Researcher: The target is a DUF4926 domain-containing protein from Mycolicibacterium.

Target sequence: MKASVNDSVELVVDVPGETQPWQIPKGTRGVVVEVFQHPVEGYAVDVSLPDASSSTEFRYDNVMLEPDQFIVVRSA

Starting nanobody sequence: EVQLVESGGGLVQAGGSLRLSCAASGFAFIFSAMGWYRQAPGKQRVVVASITWRGNTYYPDSVKGRFTISRDNAKNTVYLQMNSLKPEDTAVYYCAKMKDMVGDADHWGQGTQVTVSS

A model of the two together, with the target as the first chain:
């Protein structure tokens, strides 16, 4: 497995949002909250994004990542 | 390689219903956002439904309440149920592997024709 629950990761590609219609952009950081081995290796990651209406507020989402869509920035 | 194969198109009278299917292979379907686009003659290809890996759905106002996207992860298949069809729904419908939920996609199939007669 490339990462474990509680690892910090950074997206290296844009991915679809779950609770918002836009892409979650590459460079977004998040924390692995669930790991899947089947049918292929997959990672559910909680991310935070700047709120479009405020530079000081954040919106949160949970996205599904495959191993080639992120890098590990800190192992828990 | 990603393969998306649409089926279920045809000729239907206005007010009728049609169900499209899309068989998917070559990628982790259950982790992927999927969608349906359509392209009417002389118009741009536009998204008409999308669904996240968890099952959240998005629709433009032009089809909301009439179209329903769904997925069957055991069969790697996404569906589009189209009810209350109108002549303006006439288009080629494309299944897509989505990059976002509103208009950007990685791959799409060859399409299936839907023709709604008045």
């Amino acid at each position: 497995m490339k990462a474990s629950v509680n690892d910090s990761v950074e997206l290296v590609v844009d991915v679809p949002g779950e609770t918002q219609p836009w892409q979650i952009p590459k460079g977004t950081r998040g924390v692995v909250v669930e790991v899947f081995q089947h049918p292929v290796e997959g990672y559910a990651v909680d991310v935070s994004l700047p709120d479009a209406s405020s530079s000081t507020e954040f919106r949160y989402d949970n996205v599904m990542l495959e191993p080639d869509q992120f890098i590990v920035v800190r192992s828990a | 390689e990603v393969q998306l194969v649409e089926s279920g198109g045809g000729l239907v009278q206005a007010g009728g219903s049609l169900r499209l299917s899309c068989a998917a292979s070559g990628f982790a379907f259950i982790f992927s956002a999927m969608g349906w686009y359509r392209q009417a003659p002389g118009k741009q290809r536009v998204v008409v439904a999308s669904i996240t890996w968890r099952g959240n759905t998005y629709y433009p106002d032009s089809v909301k309440g009439r179209f329903t996207i769904s997925r069957d992860n055991a069969k790697n298949t996404v569906y589009l149920q189209m009810n209350s069809l109108k002549p303006e729904d006439t288009a080629v419908y494309y299944c897509a592997k989505m990059k976002d939920m509103v208009g950007d996609a990685d791959h799409w199939g060859q399409g299936t024709q839907v023709t709604v007669s008045s």

Modeller: All structures and binding effects discussed here are inferred by computation, not measured.

Researcher: Numbering each chain sequentially, what happens if the binder's CDR2 changes from Thr52 to Asn?

Modeller: The modelled interaction gets weaker. Thr52 rests against the target's Glu18 and hydrogen-bonds to it, whereas the mutant has no reliable placement on the target. Asn can also form hydrogen bonds, so the fit probably depends on threonine's compact, branched shape as well.

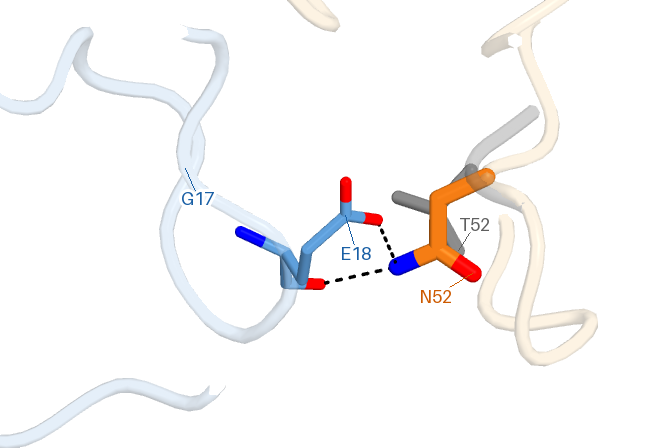
Thr52 to Asn near target Gly17 and Glu18, with the old side chain gray, the new one orange and target residues blue. The close-ups each come from a single predicted structure, whose polar contacts are dashed; only those that persist from model to model count as bonds in the text.

Researcher: What about Phe31 to Gln in CDR1, together with Asn56 to Thr in CDR2?

Modeller: That pair weakens the modelled interaction. Phe31 lies against target Phe36, Val40, Gly42 and Met64, while Asn56 hydrogen-bonds to target Glu18, including its backbone. The mutant's pose is uncertain. Polar Gln may suit that greasy patch poorly, and Thr may not reach Glu18, but their effects can't be separated.

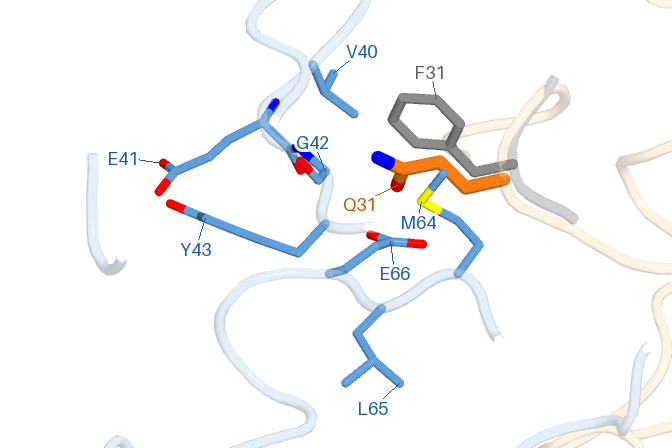
Phe31 to Gln, laid onto the parent's pose, with target residues including Val40, Gly42 and Met64.

Researcher: And Thr52 to Lys?

Modeller: Again the modelled interaction is weaker, and no dependable pose emerges. A positive charge might seem a good partner for target Glu18, but threonine already touches that residue, and lysine is probably too long for the space.

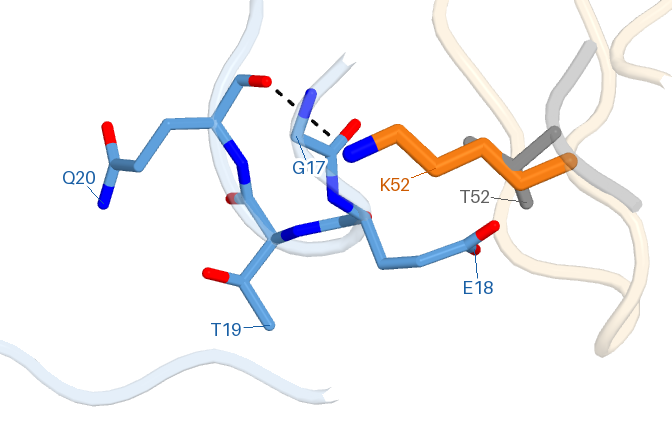
Thr52 to Lys beside target Gly17, Glu18, Thr19 and Gln20.

Researcher: How does Ser32 to Lys in CDR1 fare?

Modeller: The modelled interaction gets stronger, and this mutant becomes the parent sequence. Ser32 has no consistent partner, while Lys32 forms a salt bridge with Glu66 in a target loop. Its long, positive side chain apparently spans a gap that serine cannot. The binder's Trp53 and Arg54 also gain hydrogen bonds to target Glu18, the latter a backbone bond.

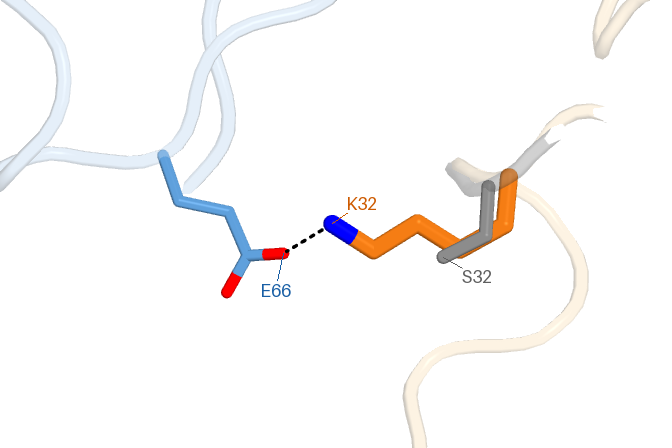
Ser32 to Lys with target Glu66.

Researcher: Suppose that position then goes from Lys32 to Leu.

Modeller: This gives a weaker modelled interaction. The mutant can't be placed with confidence, and uncharged leucine cannot replace the salt bridge to target Glu66. Taken with serine, that suggests charge and reach matter here more than bulk. Lys32 stays.

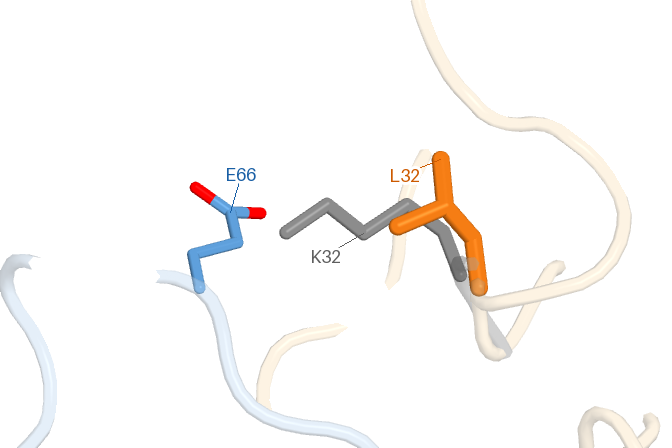
Lys32 to Leu with target Glu66.

Researcher: With Lys32 in place, what does Thr52 to Lys do?

Modeller: It makes the modelled interaction much weaker. The parent's Thr52 still touches and hydrogen-bonds to target Glu18, while the mutant has no trustworthy pose. The CDR1 salt bridge seems to do nothing to make room for a long side chain here.

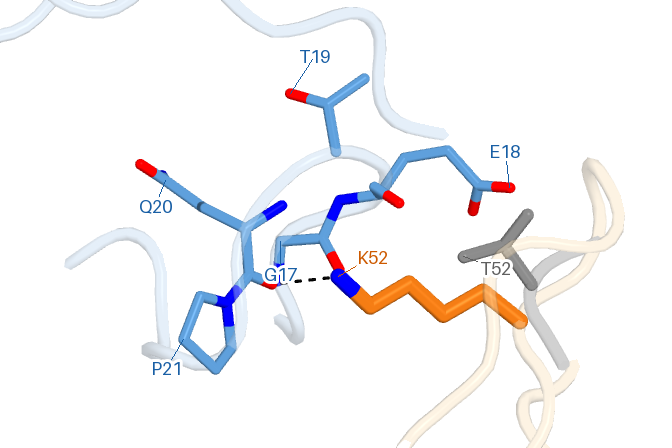
Thr52 to Lys alongside the target stretch from Gly17 to Pro21.

Researcher: What about Arg54 to His in CDR2, plus Lys99 to Leu in CDR3?

Modeller: The modelled interaction weakens. In the parent sequence, Arg54 lies against target Glu18, makes a backbone hydrogen bond with it and forms a salt bridge with target Glu34. Lys99 only grazes target Val15, Pro16 and Gln23. The shorter, mostly neutral His would probably lose the salt bridge, but the new contacts are uncertain and either change could be responsible.

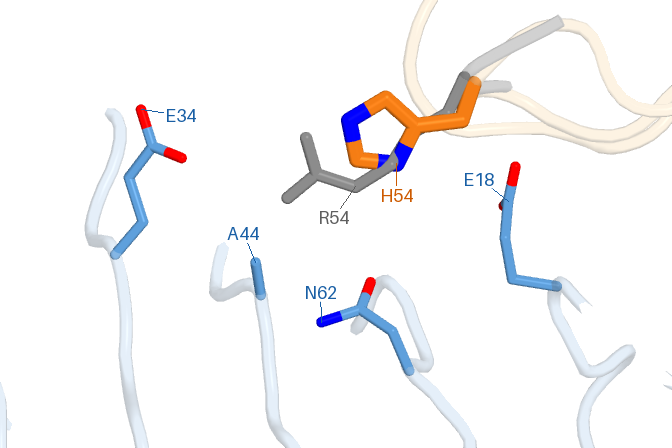
Arg54 to His with target Glu18, Glu34, Ala44 and Asn62.

Researcher: And Trp53 to Tyr, in CDR2?

Modeller: The modelled interaction strengthens, so Tyr53 joins the parent sequence. Trp53 hydrogen-bonds to target Glu18 and leans on Phe36 and Met64. Tyr53 instead sits against target Glu18, Val63 and Met64 and hydrogen-bonds to Asn62. A smaller ring tipped with a hydroxyl seems to suit this partly polar, partly hydrophobic strand. Meanwhile, the binder's Arg54 settles against Asn62 and gives up its salt bridge with target Glu34.

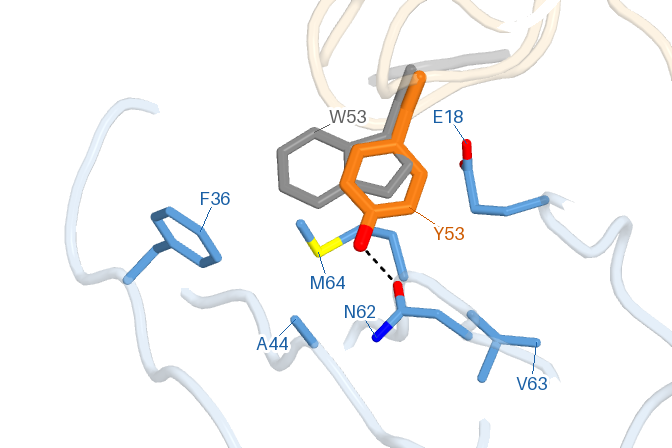
Trp53 to Tyr among target Glu18, Phe36, Asn62, Val63 and Met64.

Researcher: What comes of Lys99 to Gly in CDR3?

Modeller: A much weaker modelled interaction, with no reliable pose. Lys99 only brushes target Val15, Pro16 and Gln23, so its contacts don't explain the size of the loss. Glycine may loosen the loop in this sequence, though that is conjecture.

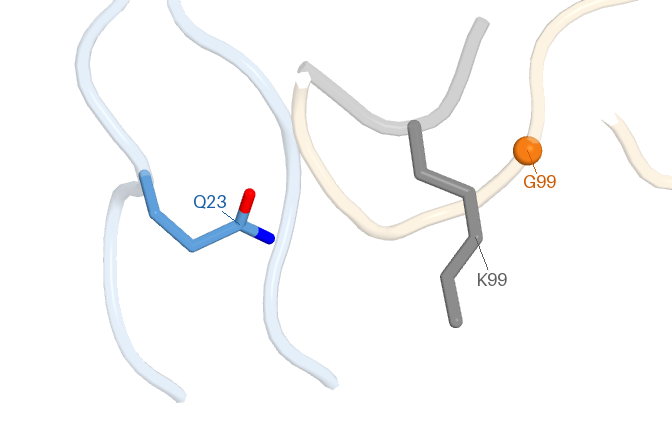
Lys99 to Gly near target Gln23.

Researcher: And next door, Met98 to Leu?

Modeller: Here too the modelled interaction gets far weaker. Both side chains make only glancing contact with target Pro16, so the contacts offer no explanation. Branched leucine might fit the base of CDR3 less well than flexible methionine.

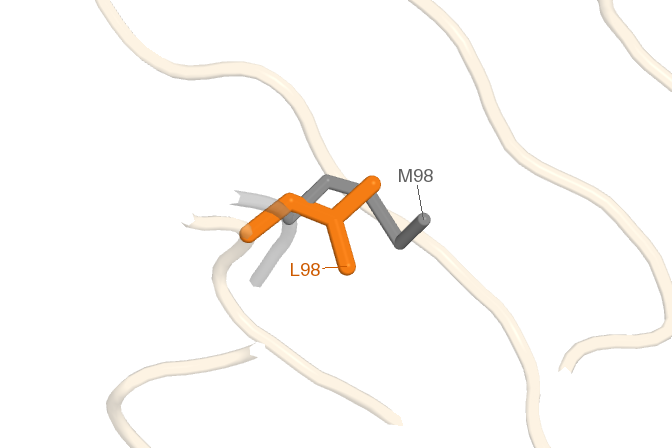
Met98 to Leu, with no target residue close enough to be drawn.

Researcher: What if Lys99 to Gly comes with Asp100 to Val?

Modeller: Together they make the modelled interaction stronger, and both enter the parent sequence. Asp100 touches target Trp22 and Gln23, whereas Val100 nestles against Asp14, Val15 and Gln23 and makes a backbone hydrogen bond to Trp22. Gly99 just skims target Pro16 and Trp22.

The neighbours rearrange too. Binder Thr52 and Met98 gain contact with Trp22, Met101 trades its packing and backbone bond at target Pro21 for contact with Gln23, and binder Ala33 leaves Pro16. Since Gly99 alone is harmful, Val100 appears to turn the result around, perhaps by putting a nonpolar group near Val15 and removing a negative charge near Asp14. Whether it needs the glycine is unknown.

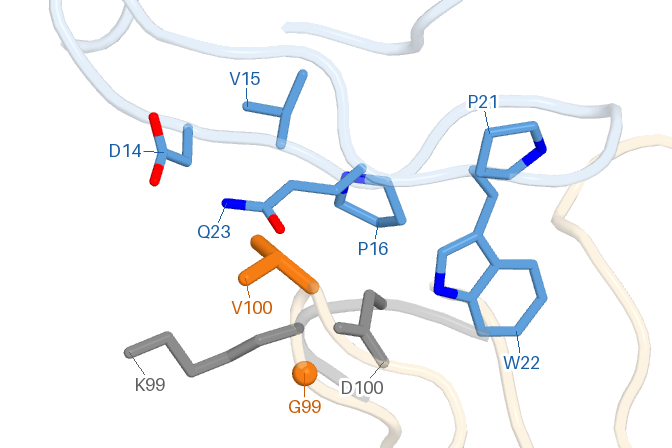
Asp100 to Val and Lys99 to Gly with target Asp14, Val15, Pro16, Pro21, Trp22 and Gln23.

Researcher: Back in CDR2, how does Tyr53 to Phe compare?

Modeller: The modelled interaction becomes much weaker, and the binder's placement is unclear. Phe keeps the ring that meets target Glu18, Val63 and Met64 but lacks the hydroxyl, the likely link to Asn62. Both Trp and Tyr make a hydrogen bond here, which suggests that a ring alone is insufficient.

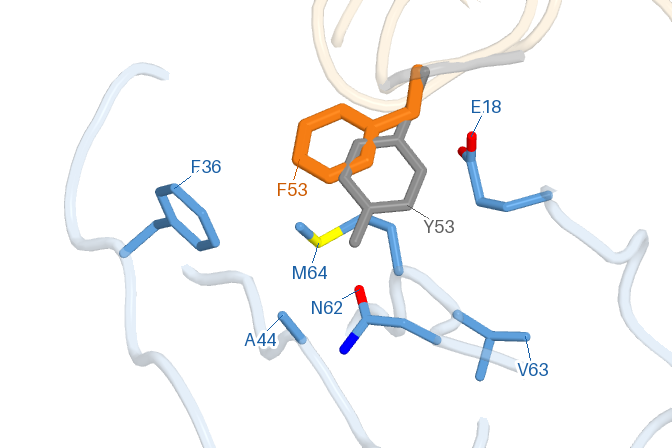
Tyr53 to Phe among target Glu18, Asn62, Val63 and Met64.

Researcher: What does Met101 to Arg do in CDR3?

Modeller: It leaves the modelled interaction about the same. Met101 rests on target Gln23, while Arg101 only brushes Trp22 and Gln23. That packing seems to contribute little, and the parent sequence keeps Met.

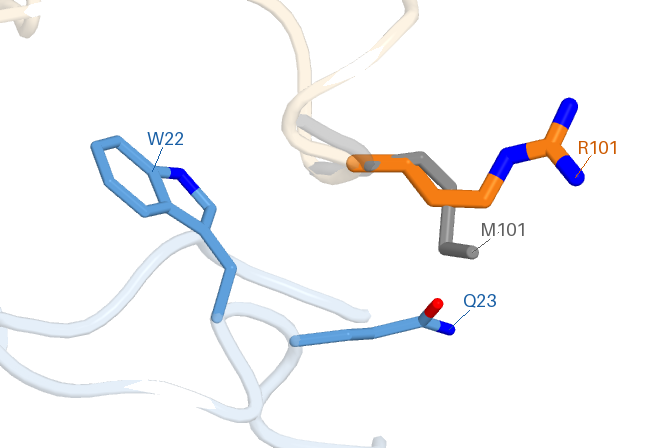
Met101 to Arg near target Trp22 and Gln23.

Researcher: And Val100 to Asn?

Modeller: The modelled interaction weakens sharply. Valine's packing against target Asp14, Val15 and Gln23 and its backbone bond to Trp22 give way to a backbone hydrogen bond with Gln23. Binder Thr52 and Met98 also lose Trp22. New hydrogen bonds from Arg54 to target Asn62 and from Asn56 to the target's Glu18 backbone don't compensate, nor does Val102 meeting target Pro16. Like Asp, Asn is probably too polar for this spot.

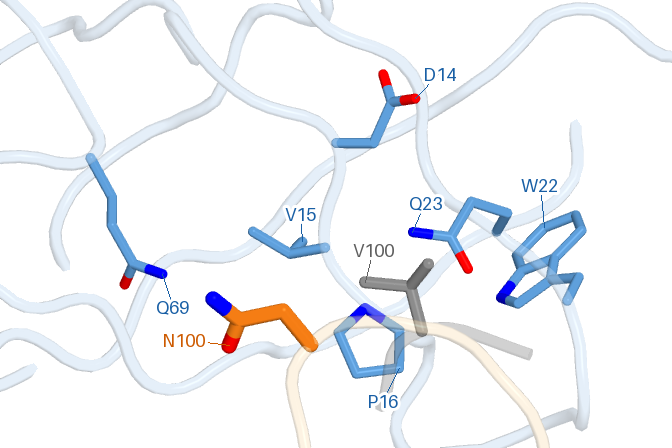
Val100 to Asn with target residues including Asp14, Val15, Trp22 and Gln23.

Researcher: How about Ser50 to Tyr in CDR2?

Modeller: The modelled interaction is essentially unchanged, so Ser50 stays. Either residue lies against target Trp22. Binder Tyr58 gains contact with that ring as Met98 loses it, and Asn56 adds a hydrogen bond to the target's Glu18 backbone. The larger side chain seems to redistribute contacts without a net benefit.

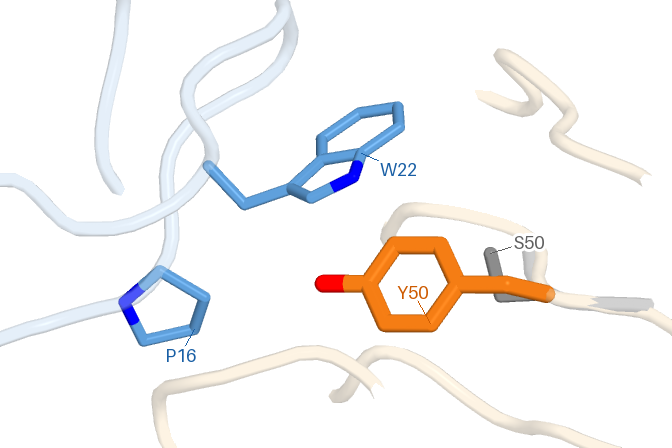
Ser50 to Tyr beside target Pro16 and Trp22.

Researcher: What happens with Phe31 to Arg and Ala33 to Ser, both in CDR1?

Modeller: This mutant's modelled interaction is far weaker, with no convincing pose. Phe31 now contacts target Phe36, Pro39, Val40, Gly42 and Met64, while Ala33 scarcely reaches target Trp22. Putting a charge into the hydrophobic patch is a plausible cause, although Ser33 may contribute.

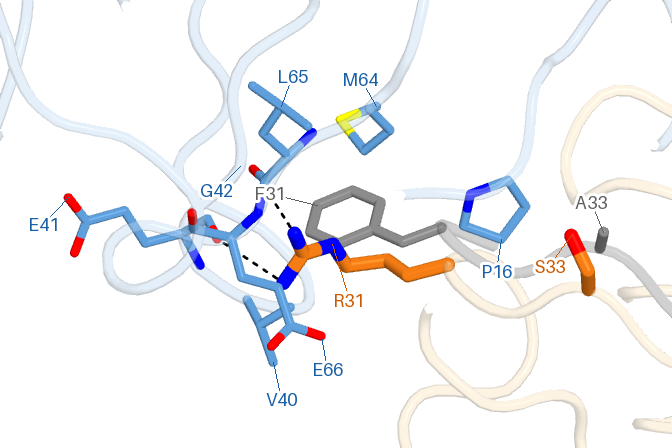
Phe31 to Arg and Ala33 to Ser with target residues including Pro16, Val40, Gly42 and Met64.

Researcher: And Thr52 to Asn in the current parent sequence?

Modeller: The modelled interaction gets much weaker. Thr52 now touches target Trp22 as well as fitting against and hydrogen-bonding to Glu18. The mutant's contacts can't be assigned reliably, but Asn lacks threonine's methyl group and may be unable to fill both the packing and bonding roles.

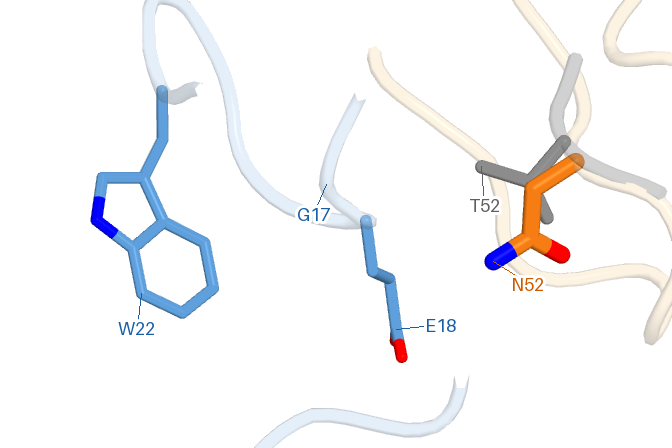
Thr52 to Asn with target Gly17, Glu18 and Trp22.

Researcher: What about Val102 to Phe in CDR3?

Modeller: The modelled interaction holds roughly steady, and Val102 is retained. Both residues lean on target Trp22. Binder Tyr58 again picks up that ring while Met98 lets go, so the extra bulk seems only to exchange one contact for another.

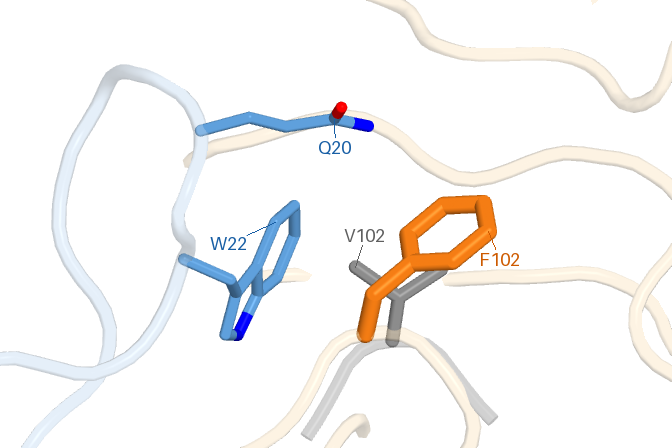
Val102 to Phe near target Gln20 and Trp22.

Researcher: Which design comes out best overall?

Modeller: The one carrying Ser32 to Lys, Trp53 to Tyr, Lys99 to Gly and Asp100 to Val. Its modelled interaction is much stronger than the starting nanobody's, though confidence in the predicted interface is moderate.

Final sequence: EVQLVESGGGLVQAGGSLRLSCAASGFAFIFKAMGWYRQAPGKQRVVVASITYRGNTYYPDSVKGRFTISRDNAKNTVYLQMNSLKPEDTAVYYCAKMGVMVGDADHWGQGTQVTVSS

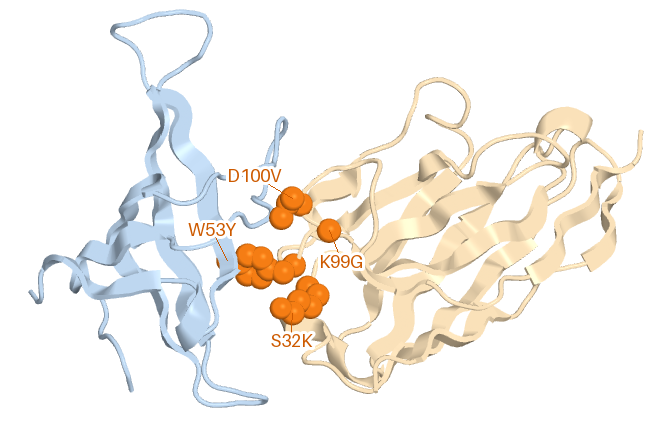
The whole final complex, with the target pale blue, the binder pale orange and side chains that differ from the start as orange spheres.

Researcher: So what does this target want from a binder?

Modeller: In CDR1, the predictions favor Lys32 reaching target Glu66, and a hydrophobic ring at 31 against target Phe36, Val40 and Met64, though Phe31 is only ever replaced alongside another change. In CDR2, they favor compact Thr52 at target Glu18 and Trp22, and Tyr53, which combines packing with a hydrogen bond to target Asn62. Arg54 and Asn56 add contacts around the same glutamate. In CDR3, they favor Met98 and nonpolar Val100, paired with Gly99, with the valine facing target Asp14, Val15 and Gln23.

The predictions argue against Asn or Lys at binder position 52, Leu at 32 or 98, Phe at 53, Asn at 100, Gly99 beside Asp100, and probably polar or charged residues at 31. Larger side chains at 50, 101 and 102, around target Trp22, are tolerated but bring no predicted gain.